User: The target is pyridoxine 5'-phosphate synthase from Wolbachia sp. subsp. Drosophila simulans.

Target sequence: MKLGVNIDHVATLRNARGTSYPDPLKAAEIAIDAGADFITVHLREDRRHIRDEDVFNLKKSISTELNLEIAATEEMLEIAKKVKPYSISIVPEKREELTTEGGLDIVNMHSKLSSIIEEMHSSSIKVSLFIDPNIDQLKYLEKLGTKPDIIEIHTGDYCDNPSEKKLQLITNAAEYVNKLGIECHAGHGITYEHAKKMTRIPHISALNIGHYLISEAVFYGLHSVVKTMKMTMSN

Starting minibinder: GRSPNGNFTPAEDRYHAQMRFHFETYQEIYEKKGARAFNRRDIAFLFRAYAQFVYMGDDRLAAGAAELLRKLL

Here is the predicted structure of the unmutated complex.
Amino acid sequence: MKLGVNIDHVATLRNARGTSYPDPLKAAEIAIDAGADFITVHLREDRRHIRDEDVFNLKKSISTELNLEIAATEEMLEIAKKVKPYSISIVPEKREELTTEGGLDIVNMHSKLSSIIEEMHSSSIKVSLFIDPNIDQLKYLEKLGTKPDIIEIHTGDYCDNPSEKKLQLITNAAEYVNKLGIECHAGHGITYEHAKKMTRIPHISALNIGHYLISEAVFYGLHSVVKTMKMTMSN
Amino acid sequence: GRSPNGNFTPAEDRYHAQMRFHFETYQEIYEKKGARAFNRRDIAFLFRAYAQFVYMGDDRLAAGAAELLRKLL
């Protein structure tokens, strides 16, 4: 199982005082040395944490793949084409883009998403969609003219209040995504204990983890936290 | 956690438990992959883990950390 490390909150801390530290590129290098398989950053429209220069510096300098999380907007797609990350992940940023669970509203967005997938594939950029573990959303993937390369299942509801029912919803979602021939990831709110559970779910091939790793790094160092997470995921 | 007569807060006990988990993970890495899996950042972490276990009076974990450090240094 692959580990994607999201370093957004390194940039959050840097921006709190407008300093040059902590440096997102340095954090990415430490995470990769500890066993991260790819780096994820979210370039928000408001640039509240990651900034444009961070994305370009990361793409230029890291030895692993870069996954760029963006809203479904013309500005962000143009930036993605300039950066040429390995992948983008389409995430909601506005309330009208959200389900009540926090994933993309595919039911309302499937035509727009079809166009985005085609545009990104024309630039040789893989596309990931961030979707609730909810069959009513997932079945709208069949409405897309071109399938995404990846589905990232939103794990936030499970991670906030774990239950066997919610774990089964994630399991069913991963099985559905696999039947469509799409690569399945999972992310949002994952701790060490959640990651142990996720390793048991068939067809989940990667975890994308950010806030927990950066939070624990304050006390234990980023290198040891990422190394420990990677081992926890390896069975 | 530590007993009510222990000299540590619930927060200190939680920190110790998490440090133990990280250290036990490092022991498993050594058993499966050996010394080649460890670099200077890992050695720095193991010194911090050792100091924490000594601070908490956890003689078994302190001895374990010292032994792993001896194998790596």
């Amino acid at each position: 199982m692959k580990l994607g490390v999201n370093i957004d909150h390194v940039a959050t801390l840097r921006n709190a005082r407008g300093t040059s530290y902590p440096d997102p590129l340095k954090a990415a290098e430490i995470a990769i040395d500890a066993g991260a398989d790819f780096i994820t950053v979210h370039l928000r429209e408001d640039r509240r944490h990651i900034r444009d220069e961070d994305v370009f510096n990361l793409k230029k300098s890291i030895s692993t793949e870069l996954n760029l999380e963006i809203a479904a907007t013309e500005e962000m797609l143009e930036i993605a084409k300039k950066v040429k990350p390995y992948s983008i992940s389409i995430v909601p940023e506005k309330r009208e883009e959200l389900t009540t669970e926090g994933g993309l509203d595919i039911v309302n967005m499937h035509s727009k998403l079809s166009s985005i997938i085609e545009e990104m594939h024309s630039s040789s950029i893989k596309v990931s969609l961030f979707i609730d573990p909810n069959i009513d959303q997932l079945k709208y993937l069949e409405k897309l003219g071109t399938k995404p390369d990846i589905i990232e299942i939103h794990t936030g509801d499970y991670c906030d209040n774990p239950s066997e029912k919610k774990l089964q919803l994630i399991t069913n979602a991963a099985e559905y995504v696999n039947k469509l021939g799409i690569e399945c990831h999972a992310g949002h709110g994952i701790t060490y204990e959640h990651a142990k559970k996720m390793t048991r779910i068939p067809h989940i091939s990667a975890l994308n983890i950010g806030h927990y790793l950066i939070s624990e790094a304050v006390f234990y160092g980023l290198h040891s936290v990422v190394k420990t997470m990677k081992m926890t995921m390896s069975n | 956690g530590r007993s009510p007569n222990g000299n540590f807060t619930p927060a200190e006990d939680r920190y110790h438990a998490q440090m133990r988990f990280h250290f036990e993970t490092y022991q498993e890495i050594y058993e499966k992959k050996g010394a080649r899996a460890f670099n200077r950042r890992d050695i720095a972490f193991l010194f911090r883990a050792y100091a924490q276990f000594v601070y908490m009076g956890d003689d078994r974990l302190a001895a374990g950390a010292a032994e792993l450090l001896r194998k790596l240094l």

Expert: All structures and binding effects here come from a model's predictions, with nothing measured in the laboratory.

User: What does F21S+D42Y+F45T do?

Expert: Predicted binding is greatly reduced. In the starting binder, Phe21 on helix 1 rests against target Tyr192, Lys196 and Thr228. On helix 2, Asp42 forms a salt bridge with target Lys227 and a hydrogen bond with His223, while Phe45 covers target Ser224. The altered binder cannot be placed reliably. Losing aromatic bulk and a charge pair could explain this, but no single change can be blamed. The starting sequence remains the working design.

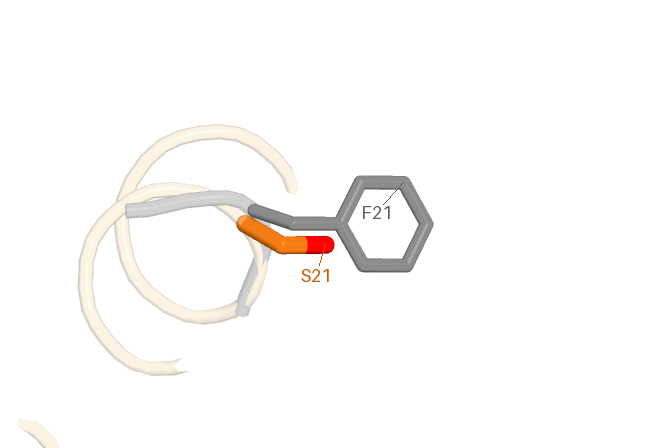
F21S, with the old binder overlaid on the new pose, the old side chain gray and the new orange; target residues, blue when shown, are too distant to appear. Dashes in these pictures mark polar contacts in a single prediction; a bond that most other predictions lack is treated as absent in the text.

User: And F21Y+T25I+R41Y?

Expert: This is predicted to be advantageous and becomes the working design. Binder Tyr21 keeps the ring's packing, and its hydroxyl adds a hydrogen bond to target Thr232. One turn along, Ile25 offers target Thr228 and Met231 a more hydrophobic surface than threonine does. On helix 2, Tyr41 still touches target His223, giving up arginine's salt bridge to Asp33 but also its like-charge approach to Lys26. Any of these may contribute.

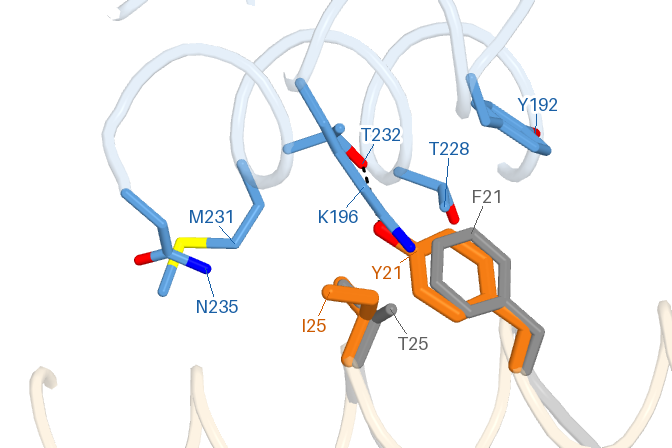
F21Y+T25I with target Tyr192, Lys196, Thr228, Met231, Thr232 and Asn235.

User: How does Y21M+D42Y+R48F fare?

Expert: It is far less likely to bind, by the model, and is discarded. The binder loses the Tyr21 ring and hydroxyl, the Asp42 charge that pairs with target Lys227, and Arg48 on helix 2, which hydrogen-bonds to the backbone of target Phe219 and Tyr220. No dependable pose emerges. D42Y also appears in the first design, making it a suspect, though neither design isolates it.

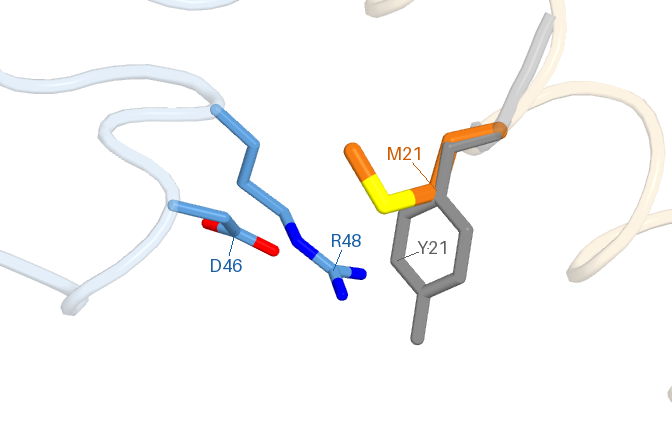
Y21M, with the old binder overlaid on the new pose, beside the target's Asp46 and Arg48.

User: What about E24K?

Expert: Predicted binding is essentially unchanged. Neither glutamate nor lysine at this helix 1 position makes lasting contact with the target, which probably explains why the charge can be reversed. Binder Glu28 slips off target Met231 without evident cost. The working design keeps Glu24.

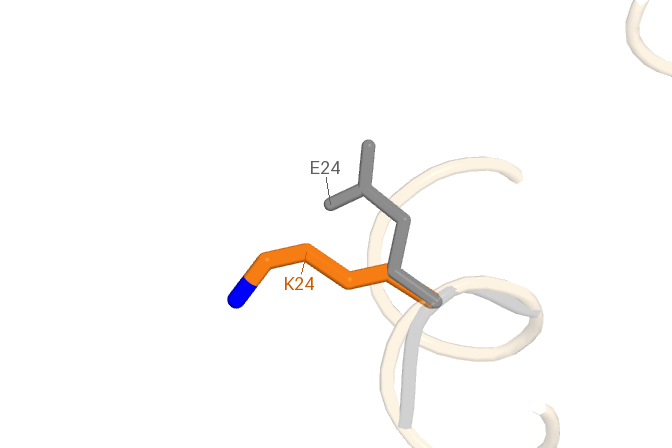
E24K, with no target residue near enough to draw.

User: And R36A?

Expert: The change is predicted to be tolerated, but is not adopted here. This binder loop residue has no stable target partner as arginine or alanine. A hydrogen bond from binder Lys32 to target Asn235 disappears, apparently mattering little.

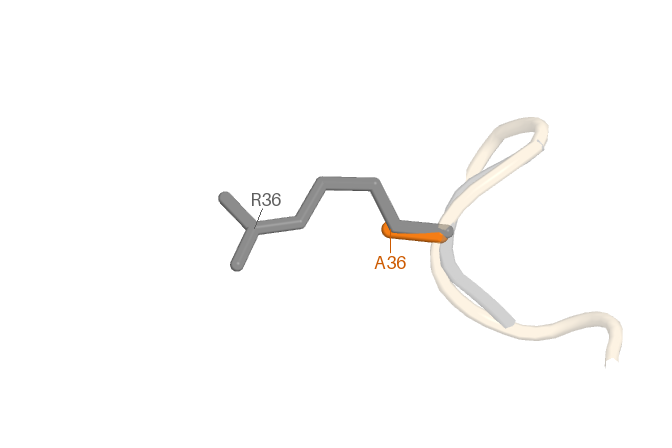
R36A, with no target residue in range.

User: What happens with Q18G+R36A+A51R?

Expert: Predicted binding is improved, and all three changes enter the working design. On helix 1, binder Gln18 lies against target Tyr192 and Tyr220 and hydrogen-bonds to Tyr212 and Glu216, whereas glycine only grazes Tyr220. Binder positions 36 and 51, the latter on helix 2, have no persistent target contacts before or after. The contacts do not explain the gain. R36A alone is neutral, and the effects of the other two cannot be separated.

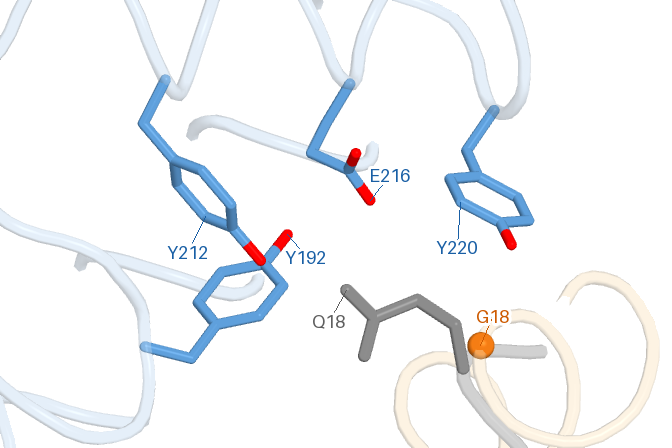
Q18G with target Tyr192, Tyr212, Glu216 and Tyr220.

User: What does Y41N do?

Expert: It leaves predicted binding about the same, so Tyr41 stays. Binder Asn41 still touches target His223 and adds a hydrogen bond to Asp33, while binder Glu28 and Lys32 lose contact with target Met231. An aromatic ring seems unnecessary at position 41.

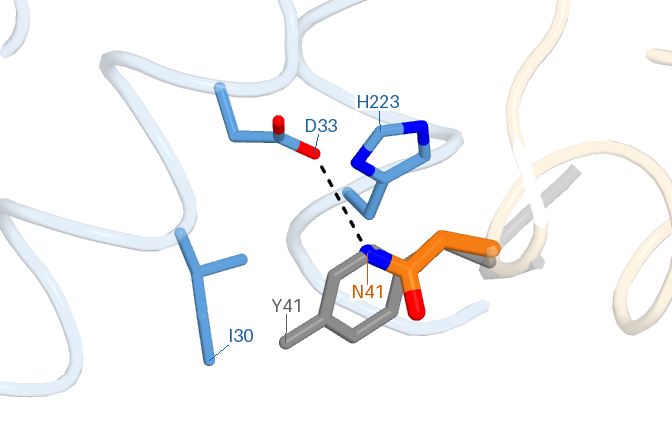
Y41N with target Ile30, Asp33 and His223.

User: How about G18R+Y21F+I25V?

Expert: The combination is predicted to be damaging and is dropped. Binder Arg18 reaches much farther than glycine, forming salt bridges with target Glu193 and Glu216 and a hydrogen bond with Tyr212. However, binder Phe21 loses the hydrogen bond to target Thr232 and the packing against Lys196. Val25 keeps isoleucine's partners. The cost may lie in the missing hydroxyl or in accommodating arginine; either way, new salt bridges do not guarantee a gain.

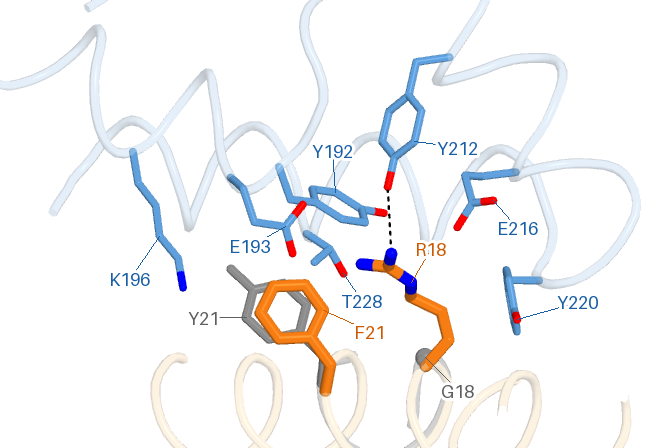
G18R+Y21F with target Tyr192, Glu193, Lys196, Tyr212, Glu216, Tyr220 and Thr228.

User: And the reversal A36R?

Expert: Predicted binding is effectively unchanged, and Ala36 is retained. The restored loop arginine again finds no steady partner on the target, agreeing with the neutral result for R36A.

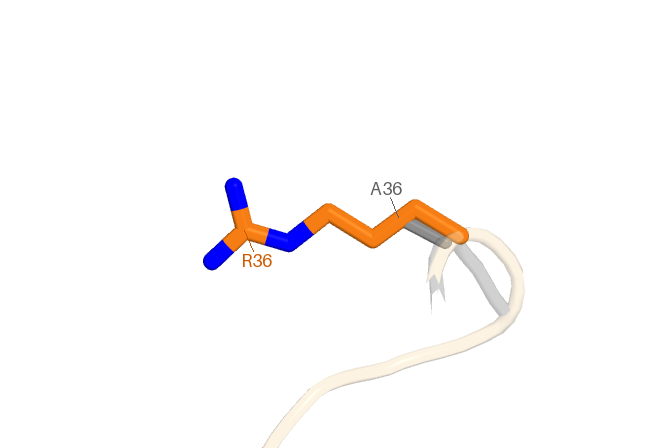
A36R, with no target residue close enough to show.

User: What comes of Y26I+K32M+F45E?

Expert: The model makes this design much less likely to bind, and it is set aside. In the working design, Tyr26 on helix 1 hydrogen-bonds to target Ser224 and leans on Lys227, binder Lys32 touches target Met231, and binder Phe45 covers target Ser224. The new pose is too uncertain to assign contacts. Putting a charge in place of a packed ring could be costly, as could shortening residue 26, but their shares are unknown.

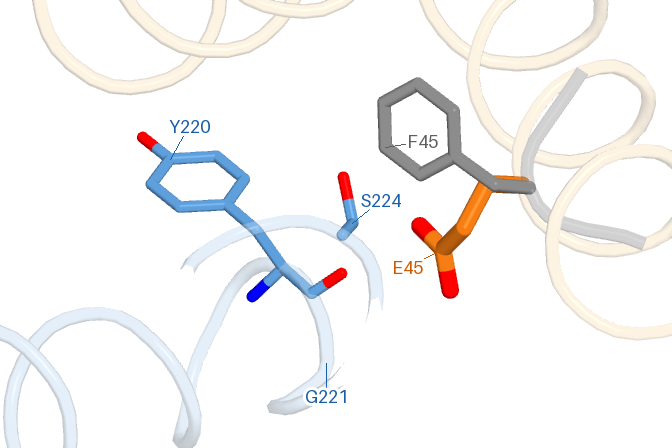
F45E with target Tyr220, Gly221 and Ser224.

User: What about Y15H?

Expert: Predicted binding is reduced, so Tyr15 stays. This helix 1 tyrosine spans target Phe219 and Tyr220. Histidine keeps the packing and backbone hydrogen bond with Tyr220 but loses Phe219, suggesting that the smaller, more polar ring covers this aromatic patch less well.

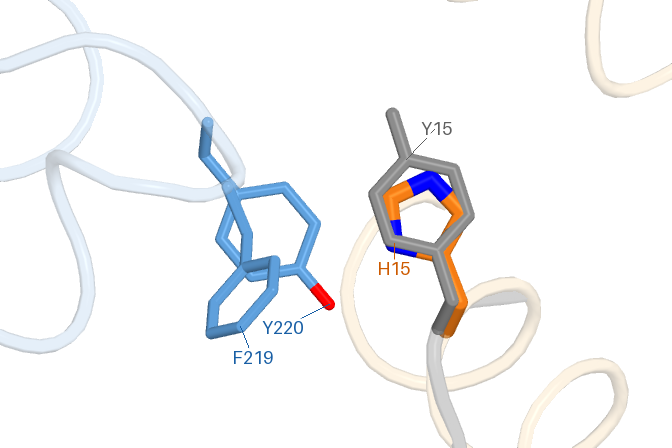
Y15H with target Phe219 and Tyr220.

User: And I29W?

Expert: It is predicted to be severely damaging, and Ile29 is kept. Both side chains sit against target Lys227 and Met231 from helix 1, but with tryptophan the neighbouring binder residues Glu28 and Lys32 lose Met231. The bulky indole may disturb the local fit, although these contacts only partly account for so large a drop.

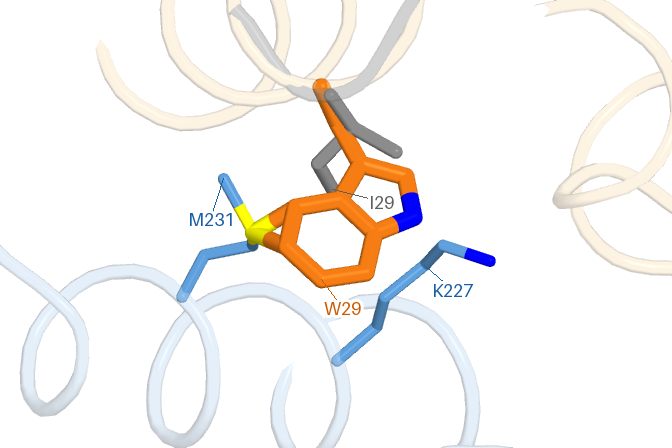
I29W with target Lys227 and Met231.

User: What does I25T do?

Expert: Returning to threonine is predicted to be tolerated, though the working design keeps Ile25. Both beta-branched residues fit against target Thr228 and Met231. Extra hydrophobicity seems to add little here, so T25I is unlikely to be the main source of the earlier gain.

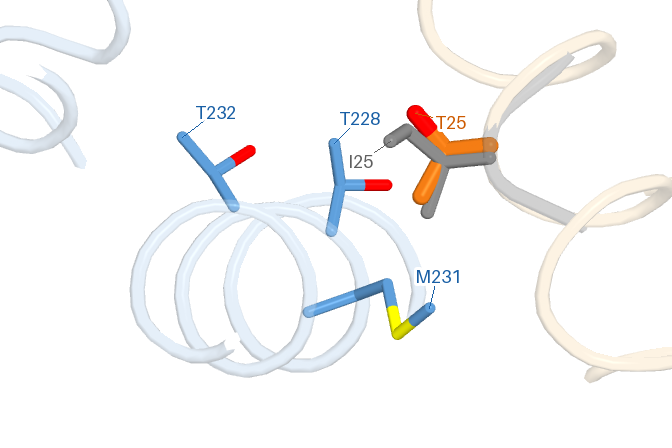
I25T with target Thr228, Met231 and Thr232.

User: How does Y15H+M56R+A65V fare?

Expert: Predicted binding is roughly unchanged, and the changes are not carried forward. Binder His15 again touches target Tyr220 and misses Phe219. Positions 56 on helix 2 and 65 on helix 3 have no regular target contact in either form, while binder Tyr41 newly reaches target Ile30. Since Y15H alone is unfavorable, the other changes may compensate indirectly.

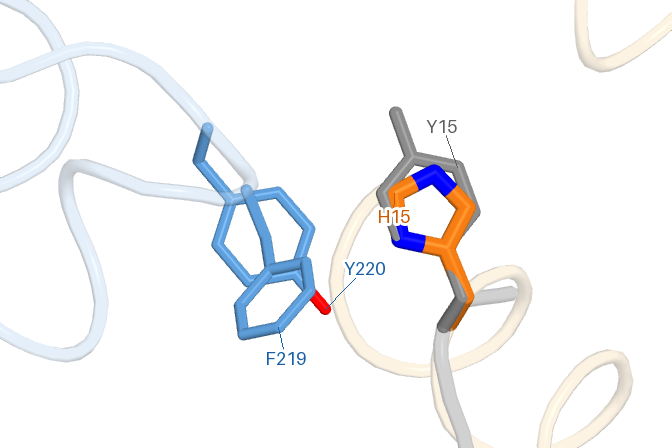
Y15H beside target Phe219 and Tyr220.

User: And Y21H+H22Y+R48I?

Expert: This design is less likely to bind, by the model, and is not kept. Binder His21 only brushes target Tyr192 and Thr228, losing Lys196 and Thr232. Binder Ile48 cannot make arginine's hydrogen bond to the backbone of target Phe219. On helix 1, Tyr22 retains most of histidine's contacts and adds a hydrogen bond to target Glu216. The losses at 21 and 48 are plausible causes, but Tyr22 cannot be judged separately.

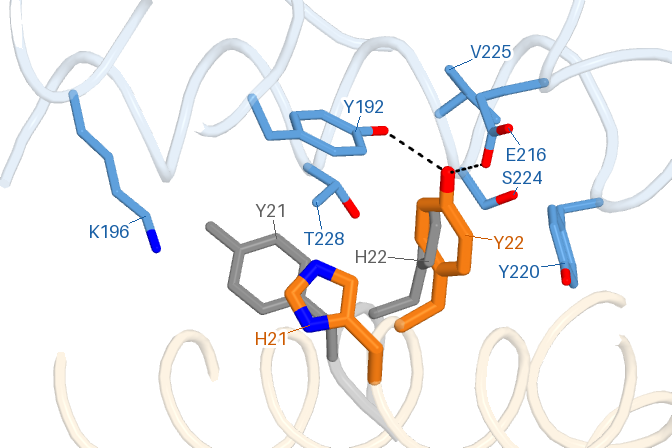
Y21H+H22Y with target Tyr192, Lys196, Glu216, Tyr220, Ser224, Val225 and Thr228.

User: What about H16D?

Expert: Predicted binding is improved, and Asp16 joins the working design. Neither residue at this helix 1 position engages the target consistently, so the contacts offer no explanation. An effect on the binder's own charge balance or helix stability is possible.

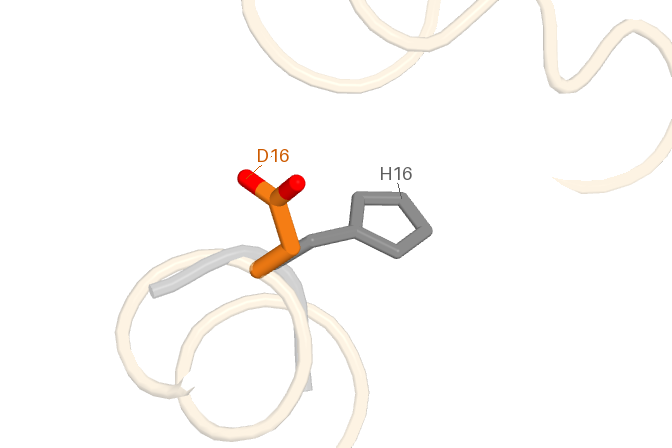
H16D, with no target residue near enough to appear.

User: What happens with H22Q?

Expert: The binder becomes more likely to bind, by the model, and Gln22 is adopted. Binder His22 hydrogen-bonds to target Tyr192, Ser224 and Thr228 and also touches Tyr220 and Val225. Glutamine keeps just the Ser224 bond and packing against Tyr220 and Thr228. Nearby, binder Tyr26 switches from hydrogen bonding to packing at target Ser224. A flexible amide may fit more comfortably than a rigid ring, though the contacts alone do not show why.

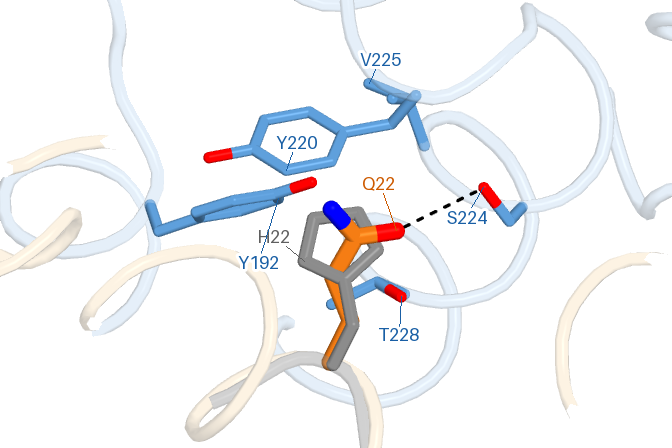
H22Q with target Tyr192, Tyr220, Ser224, Val225 and Thr228.

User: And F45Y?

Expert: Predicted binding is sharply reduced, so Phe45 stays. Either ring lies on target Ser224, but with tyrosine, binder Gln22 loses its hydrogen bond to that serine and binder Arg14 loses its salt bridge to target Glu216. Binder Arg40 also approaches the like charge of target Lys26. The added hydroxyl may shift the binder's seating, a cost that a new bond from Gln22 to target Tyr192 apparently fails to offset.

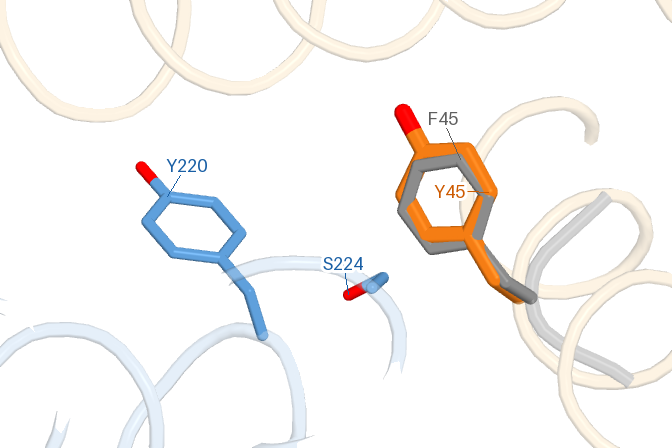
F45Y with target Tyr220 and Ser224.

User: Which design comes out best overall?

Expert: The working design, carrying H16D+Q18G+F21Y+H22Q+T25I+R36A+R41Y+A51R. Its predicted binding is greatly improved over the start, and its interface is modelled with confidence.

Final sequence: GRSPNGNFTPAEDRYDAGMRYQFEIYQEIYEKKGAAAFNRYDIAFLFRAYRQFVYMGDDRLAAGAAELLRKLL

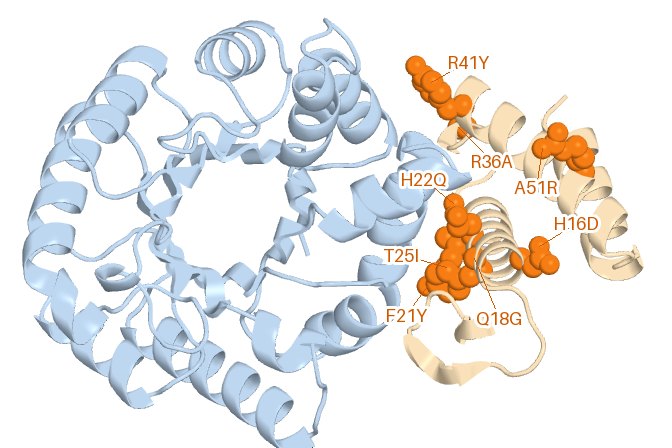
The final complex, with the target pale blue, the binder pale orange and side chains that differ from the start as orange spheres.

User: What does this target want from a binder?

Expert: The predictions favor a helix with well-placed aromatic rings: Tyr15 against target Phe219 and Tyr220, and Tyr21 against target Tyr192, Lys196 and Thr228, its hydroxyl reaching Thr232. They prefer glutamine to histidine at binder position 22, beside target Ser224. Compact branched residues suit the surface around target Met231, with isoleucine or threonine at binder position 25 and isoleucine at 29. Binder Tyr26 rests against target Ser224 and Lys227.

From helix 2, they favor Phe45 over target Ser224. Binder Asp42, paired with target Lys227, and binder Arg48, bonded to the target backbone at Tyr220, also look worth keeping, although they, like Tyr26, are only altered in combinations. Binder positions 24, 36 and 41 accept the alternatives tried singly. Asp16 is favored for unclear reasons, and Gly18 and Arg51 only as part of a group.

The predictions argue most clearly against tryptophan at binder position 29 and tyrosine at 45, and less strongly against histidine alone at 15. They also disfavor every combination that removes the six-membered ring at 21 or the acid at 42, and they do not reliably reward extra polar contacts.